The target is a histidine phosphatase family protein from Bacteroidota.

Target sequence: MKIILIRHAEKPKKGDNLTCQGFNRSVKLPAIIRERYGVPGYIYVPSIGRGESTKHSRMFQTVLPLAIKYNLAINSQFKVDDSMGLAADILKKKGTVLVVWQHTAIPRIVNALGIRGTPKWPEDDYDSIWTIDFSGSKPKMKIEKENLTASESCAF

Starting minibinder sequence: MKKEKRELSDLLYFFVRLYKIRERFPKENFEKQFRNALRALKKFYSKEEIKEMIEEMGGDKELYKLL

Folding the sequences together gives this model.
Amino acid sequence: MKIILIRHAEKPKKGDNLTCQGFNRSVKLPAIIRERYGVPGYIYVPSIGRGESTKHSRMFQTVLPLAIKYNLAINSQFKVDDSMGLAADILKKKGTVLVVWQHTAIPRIVNALGIRGTPKWPEDDYDSIWTIDFSGSKPKMKIEKENLTASESCAF
Amino acid sequence: MKKEKRELSDLLYFFVRLYKIRERFPKENFEKQFRNALRALKKFYSKEEIKEMIEEMGGDKELYKLL
Repeated sequence: MKIILIRHAEKPKKGDNLTCQGFNRSVKLPAIIRERYGVPGYIYVPSIGRGESTKHSRMFQTVLPLAIKYNLAINSQFKVDDSMGLAADILKKKGTVLVVWQHTAIPRIVNALGIRGTPKWPEDDYDSIWTIDFSGSKPKMKIEKENLTASESCAF
Repeated sequence: MKKEKRELSDLLYFFVRLYKIRERFPKENFEKQFRNALRALKKFYSKEEIKEMIEEMGGDKELYKLL
């Protein structure tokens, strides 16, 4: 099992939506994920439609092009702060799992998956990919990068 | 409620923009995800309100067929 964790794509300093740069990153994400990790069997984003309107759709938007391209279901059952519930559900899966989440919660999810000494996700970082590999005797974490300089153009 | 409506409006706008490059995606998969988003939108907006939102966003009229 391999778990891939990313933050949502670029957002403005004020406001709720992705910037044009964030949209452009989201459209390029499918190729990067497929090339490096293959098509994920599972996608998790924080809950949007549970009747408590505190969740942002940014994570959903970020993964939508990937989900559409490969006809993937998006699991949004878990609240952004329910790191333990999310981790328990992920550990039941086989194959590749993609998690698109809030940057402050990602370290807590990684800790719940059995990694100790997890660093913080930098506040202005939209390009990092944290991976956890369970193929060995212990889970092994790596920090990689999309290496995308996503266009700031609003000409879609 | 205010945040949820805004988030759903932002999601709708994302689909409007994504539709402009729809040739990059399987049509049935786009429509499936769009219909899922519409179910959430319809908790707060009428069919006609959603149509008006798409028009204001400069969206393609073909999207109205999916409402």

Every structure and binding outcome described here is a computed prediction, and none has been measured.

## Design 1: L11I

The binder swap L11I comes out ahead of the starting design in the prediction. On the binder's first helix, leucine rests against target F60, while isoleucine reaches both F60 and S57. Nearby, binder E7 settles against target S57 and binder D10 gains a hydrogen bond to target N17. Branching closer to the backbone may seat this stretch of helix more snugly. L11I is carried forward.

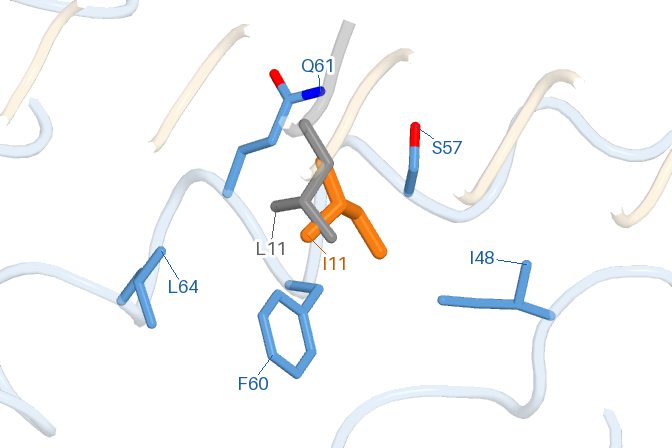
L11I beside target S57, F60 and L64, with the old side chain in gray, the new one in orange and target residues in blue. Each close-up shows one of several predicted models, with close polar atoms joined by dashes; the text follows the consensus of the predictions, so the two can differ.

## Design 2: K32S/Q33W

K32S/Q33W scores far below the best design so far and is dropped. On the binder's second helix, K32 hydrogen-bonds to target N71, while Q33 lies against target L64 and I68 and bonds to the backbone of L72. The variant cannot be placed reliably on the target. Serine may be too short and tryptophan too bulky to preserve these polar links, but their effects cannot be separated.

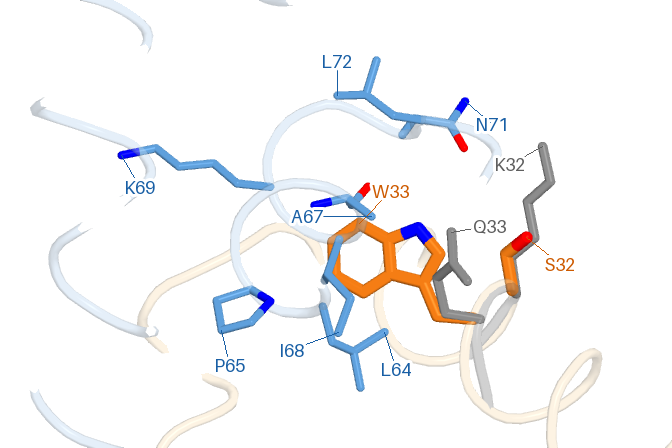
K32S/Q33W laid onto the earlier design's pose, near target L64, I68, N71 and L72.

## Design 3: N29K

With N29K, the design falls far behind the best so far in the prediction. Binder N29, on the second helix, hydrogen-bonds to the backbone of target I68 and nestles against I68 and N71. Lysine leaves the binding arrangement uncertain, perhaps because a long, charged chain cannot reproduce the close fit of a short amide. N29 stays.

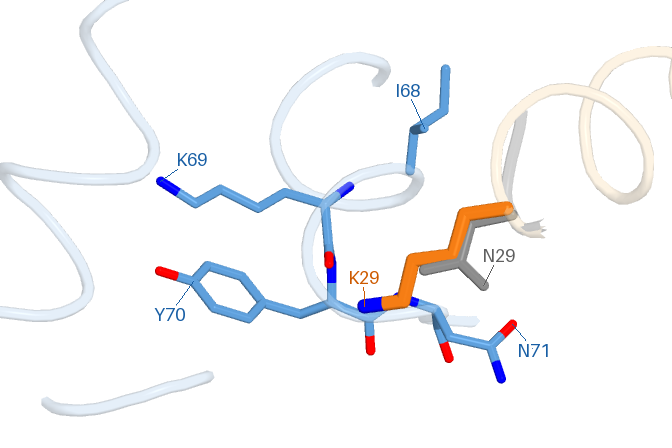
N29K overlaid on the earlier design's pose, beside target I68, K69 and N71.

## Design 4: F14W/F15S

F14W/F15S is predicted to destabilize the complex severely relative to the best design so far. Binder F14 sits among target L18, F23, Q61, L64 and P65, and its first-helix neighbor F15 also covers L64. No dependable pose emerges for the variant. Tryptophan could overcrowd this largely hydrophobic patch, and serine could leave its edge exposed. Either or both may be responsible, and neither swap is kept.

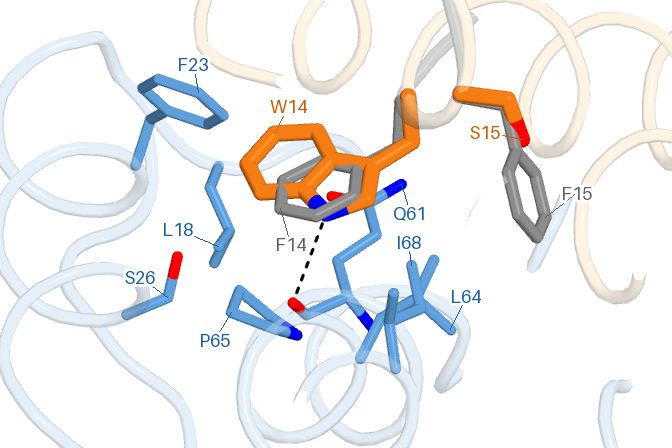
F14W/F15S among target L18, F23, Q61, L64 and P65.

## Design 5: R17Y/K20L

The pair R17Y/K20L comes out far behind the best design so far. Along the binder's first helix, R17 hydrogen-bonds to the backbone of target L18 and lies against target F23 and F156, with binder K20 also touching F156. The prediction gives no trustworthy placement after the swaps. Losing long, flexible, positively charged side chains beside these aromatic rings may be costly, though this design cannot say which loss matters. Both swaps are discarded.

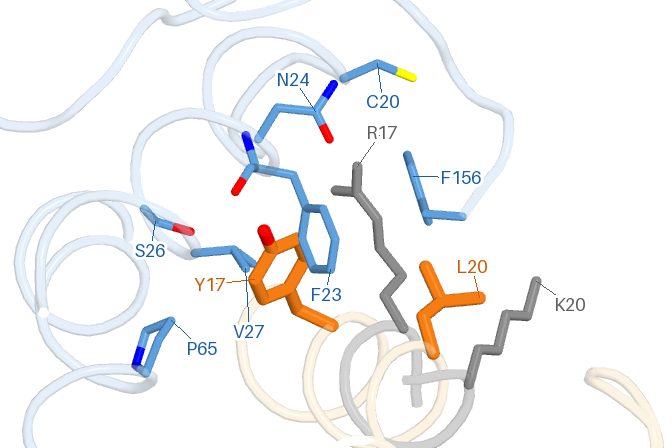
R17Y/K20L superimposed on the earlier design's pose, near target C20, F23 and F156.

## Design 6: E7T

E7T scores far below the best design so far and is not retained. On the binder's first helix, glutamate contacts target I48, T54 and S57 and hydrogen-bonds to the backbone of H56 and S57. Threonine still touches I48 and S57, but the bonds disappear, probably because its hydroxyl cannot reach as far. A new contact between binder R6 and target T54 does not make up the difference.

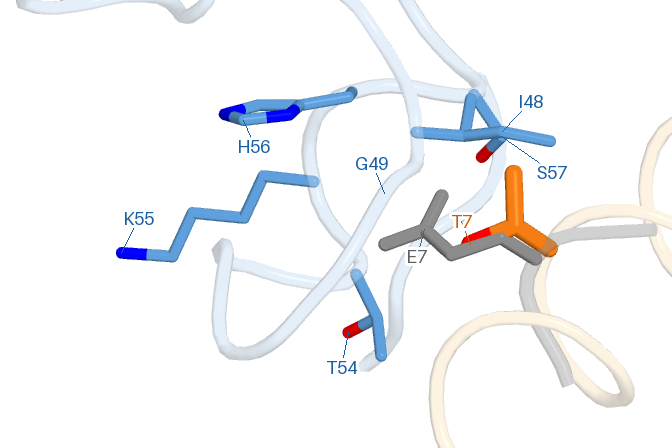
E7T beside target I48, T54, H56 and S57.

## Design 7: I11Q/N29S

Together, I11Q/N29S put the design far behind the best so far in the prediction. Binder I11 had rested against target S57 and F60, and binder N29 had bonded to the backbone of target I68 while touching I68 and N71. Where the variant would sit is unclear. A polar amide may suit F60 poorly, and serine may fall short of the I68 backbone, but neither explanation is isolated. I11 and N29 remain.

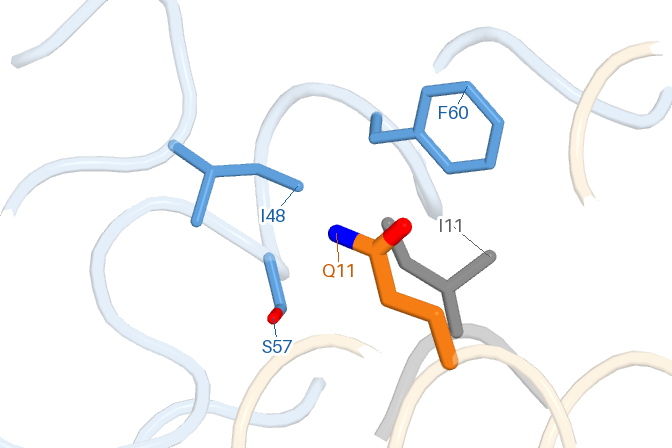
The I11Q swap next to target I48, S57 and F60.

## Design 8: E7Q

E7Q scores about level with the best design so far. Glutamine preserves glutamate's contacts with target I48, T54 and S57 and its bonds to the H56 and S57 backbone, while adding bonds to the backbone of I48 and S53. An amide can donate hydrogen bonds as well as accept them, and the tie suggests that negative charge is dispensable here.

Binder K3 and R6 also gain contacts with target S53 and T54, respectively, but binder R17 loses its bond to target L18, which may offset the gains. The swap is not adopted.

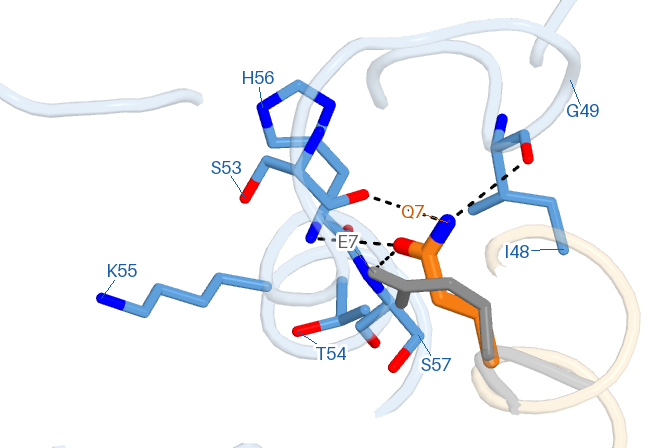
E7Q among target I48, S53, T54, H56 and S57.

## Design 9: E7R

Compared with the best design so far, E7R is predicted to destabilize the complex greatly. Arginine gives up glutamate's bonds to the target backbone and only grazes target D16 and T54. Binder K3 and E4 lose their respective contacts with target T54 and G49, although binder P26 gains one with target K69. Arginine seems too long for the niche that glutamate and glutamine both occupy, and it is set aside.

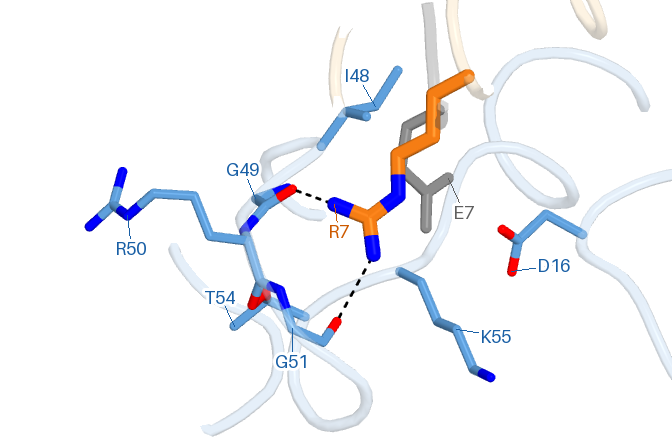
E7R near target D16, I48, G49 and T54.

## Design 10: E7N/D10N

E7N/D10N scores above the best design so far. Binder N7 keeps glutamate's contacts with target I48, T54 and S57. It gives up the H56 bond but hydrogen-bonds to the backbone of I48, S53 and S57 and to the S57 side chain.

One helical turn along, binder D10 had bonded to target N17 while sitting close to the like charge of target D16. N10 still touches N17 but now bonds to D16, S57 and the T54 backbone, and its own backbone bonds to target Q61. Elsewhere, binder R6 and Y13 gain contacts with target T54 and N17, respectively, binder N29 bonds to the backbone of target K69, and binder I11 loses touch with S57.

Relief of charge repulsion and a richer hydrogen-bond network are both plausible causes, so neither swap gets sole credit. Both are carried forward alongside L11I.

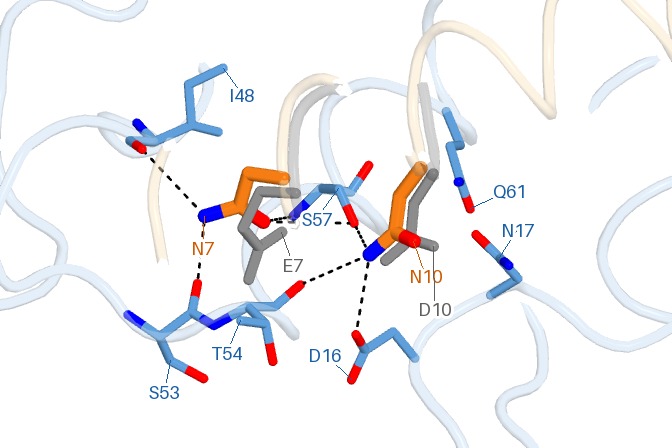
E7N/D10N with target D16, N17, I48, S53, T54, S57 and Q61.

## Design 11: F30L

F30L leaves the prediction essentially unchanged from the best design so far. On the binder's second helix, either side chain leans against target I68, suggesting that this hydrophobic contact does not need an aromatic ring. Binder F14 loses contact with target L18, and binder F25 and N29 let go of target K69, at no evident cost. F30 is retained.

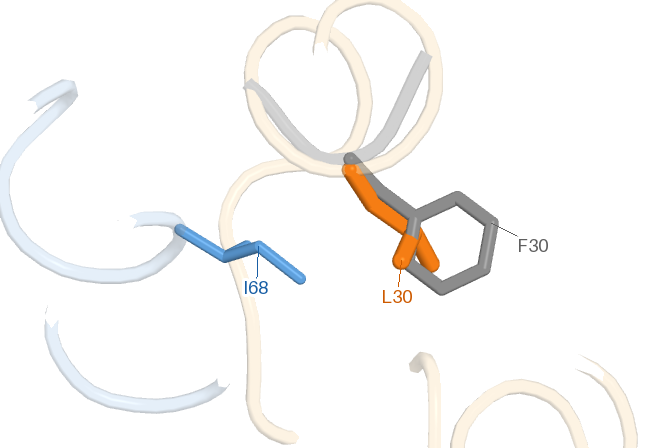
F30L beside target I68.

## Design 12: E4I

The E4I design comes out roughly even with the best so far. Near the start of the binder's first helix, glutamate and isoleucine each touch G49 in a target loop. Glycine offers no side chain to complement, which may explain why an acidic and a hydrophobic residue serve about equally well. E4 stays.

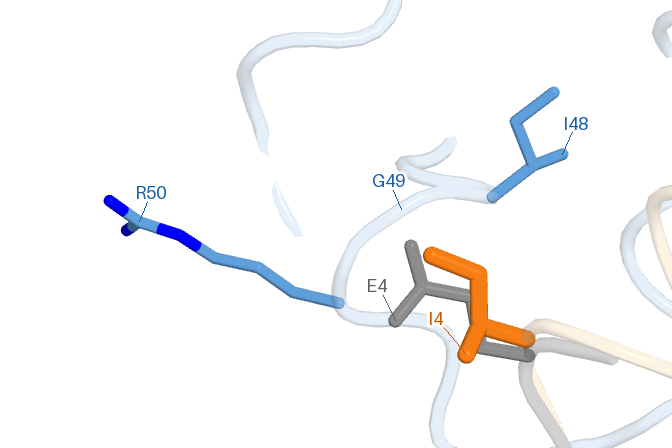
E4I alongside target I48, G49 and R50.

## Design 13: Y13L

Y13L scores about the same as the best design so far and is not taken forward. Tyrosine on the binder's first helix lies against target N17, which leucine only brushes. Binder R17 meanwhile trades its bond to the backbone of target L18 for contact with target F156. The tyrosine contact appears to contribute little.

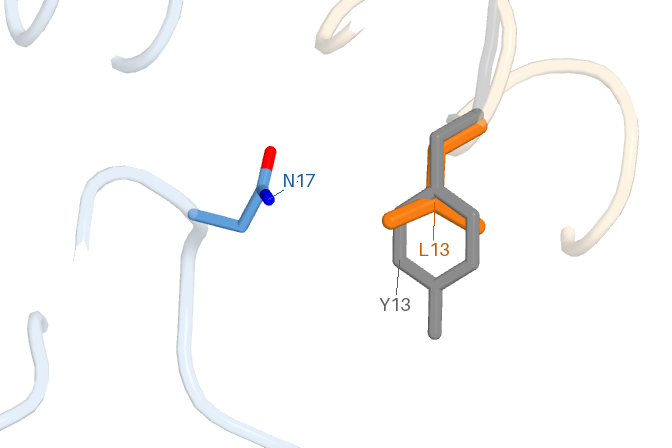
Y13L next to target N17.

## Design 14: L8I/N29L

L8I/N29L lands far behind the best design so far in the prediction. Binder L8 had rested on target I48, whereas I8 finds no consistent partner. Binder L29 still touches target I68 and N71, but its hydrocarbon side chain cannot make asparagine's bonds to the I68 and K69 backbone. The binder shifts, losing the contacts of K3 and E4 with target T54 and G49 and the salt bridge from R6 to target D16. Either swap could drive the movement, and both are dropped.

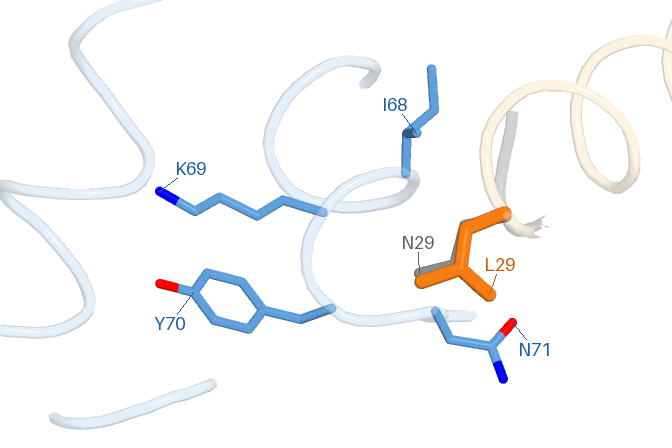
The N29L swap near target I68, K69, Y70 and N71.

## Design 15: R17Y

On its own, R17Y scores far below the best design so far. Binder R17 bonds to the backbone of target L18 and lies along target F23, and with tyrosine the complex can no longer be modelled with confidence. A rigid ring probably cannot follow arginine's path across this surface. The swap may therefore have been enough to sink R17Y/K20L, although that pair was made on an earlier design. R17 is kept.

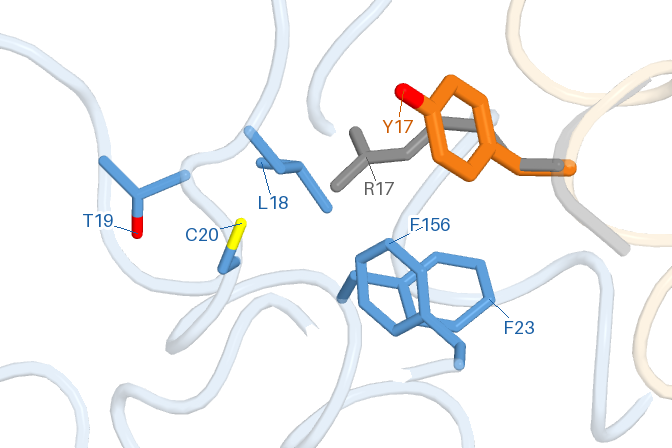
R17Y laid onto the earlier design's pose, beside target L18, F23 and F156.

## Design 16: R17P

R17P is predicted to destabilize the complex sharply against the best design so far, and it is discarded. Proline touches target F23 and F156 but lacks arginine's bond to the backbone of target L18. Binder K3 and E4 also lose their target contacts, and the salt bridge from binder R6 to target D16 breaks. Because E7Q and Y13L lose the same L18 bond without falling behind, proline's tendency to distort a helix is a likelier cause than the missing bond alone.

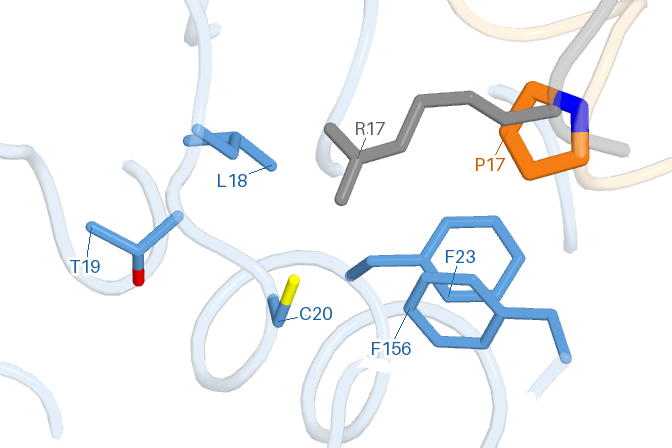
R17P near target L18, F23 and F156.

## The final design and what the target wants

The best design overall carries E7N/D10N/L11I. It scores far above the starting design, and its interface is predicted with confidence.

Final sequence: MKKEKRNLSNILYFFVRLYKIRERFPKENFEKQFRNALRALKKFYSKEEIKEMIEEMGGDKELYKLL

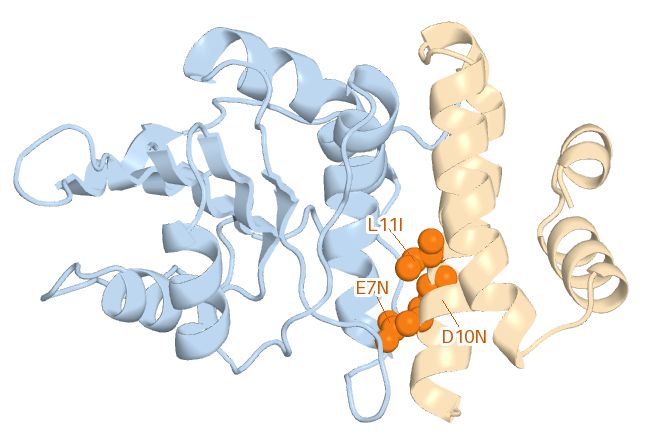
The whole final complex, with the target in pale blue, the binder in pale orange and the side chains changed by E7N/D10N/L11I as orange spheres.

The predictions favor a first helix that meets the target's polar region around D16 and S53 to S57 with hydrogen-bonding side chains. Binder position 7 appears to need one that bonds to the target backbone: glutamate and glutamine serve, while threonine and arginine fare much worse. The best combination tried is asparagine at both 7 and 10, which also avoids placing an acid beside target D16.

Next to this region, the favored design covers target F23, F60, L64, P65 and I68 with hydrophobic binder residues I11, F14, F15, L18, I21, F25 and F30. Isoleucine is preferred to leucine at 11, and arginine at 17 is strongly preferred to tyrosine or proline. On the second helix, the predictions favor a short amide at 29 for the target backbone at I68 and K69, and disfavor lysine there.

Binder L8, F14, F15, K32 and Q33 are prudent to preserve, though the evidence comes only from paired swaps. Positions 4, 13 and 30 each tolerate the swap tried and look like the safest places for variation.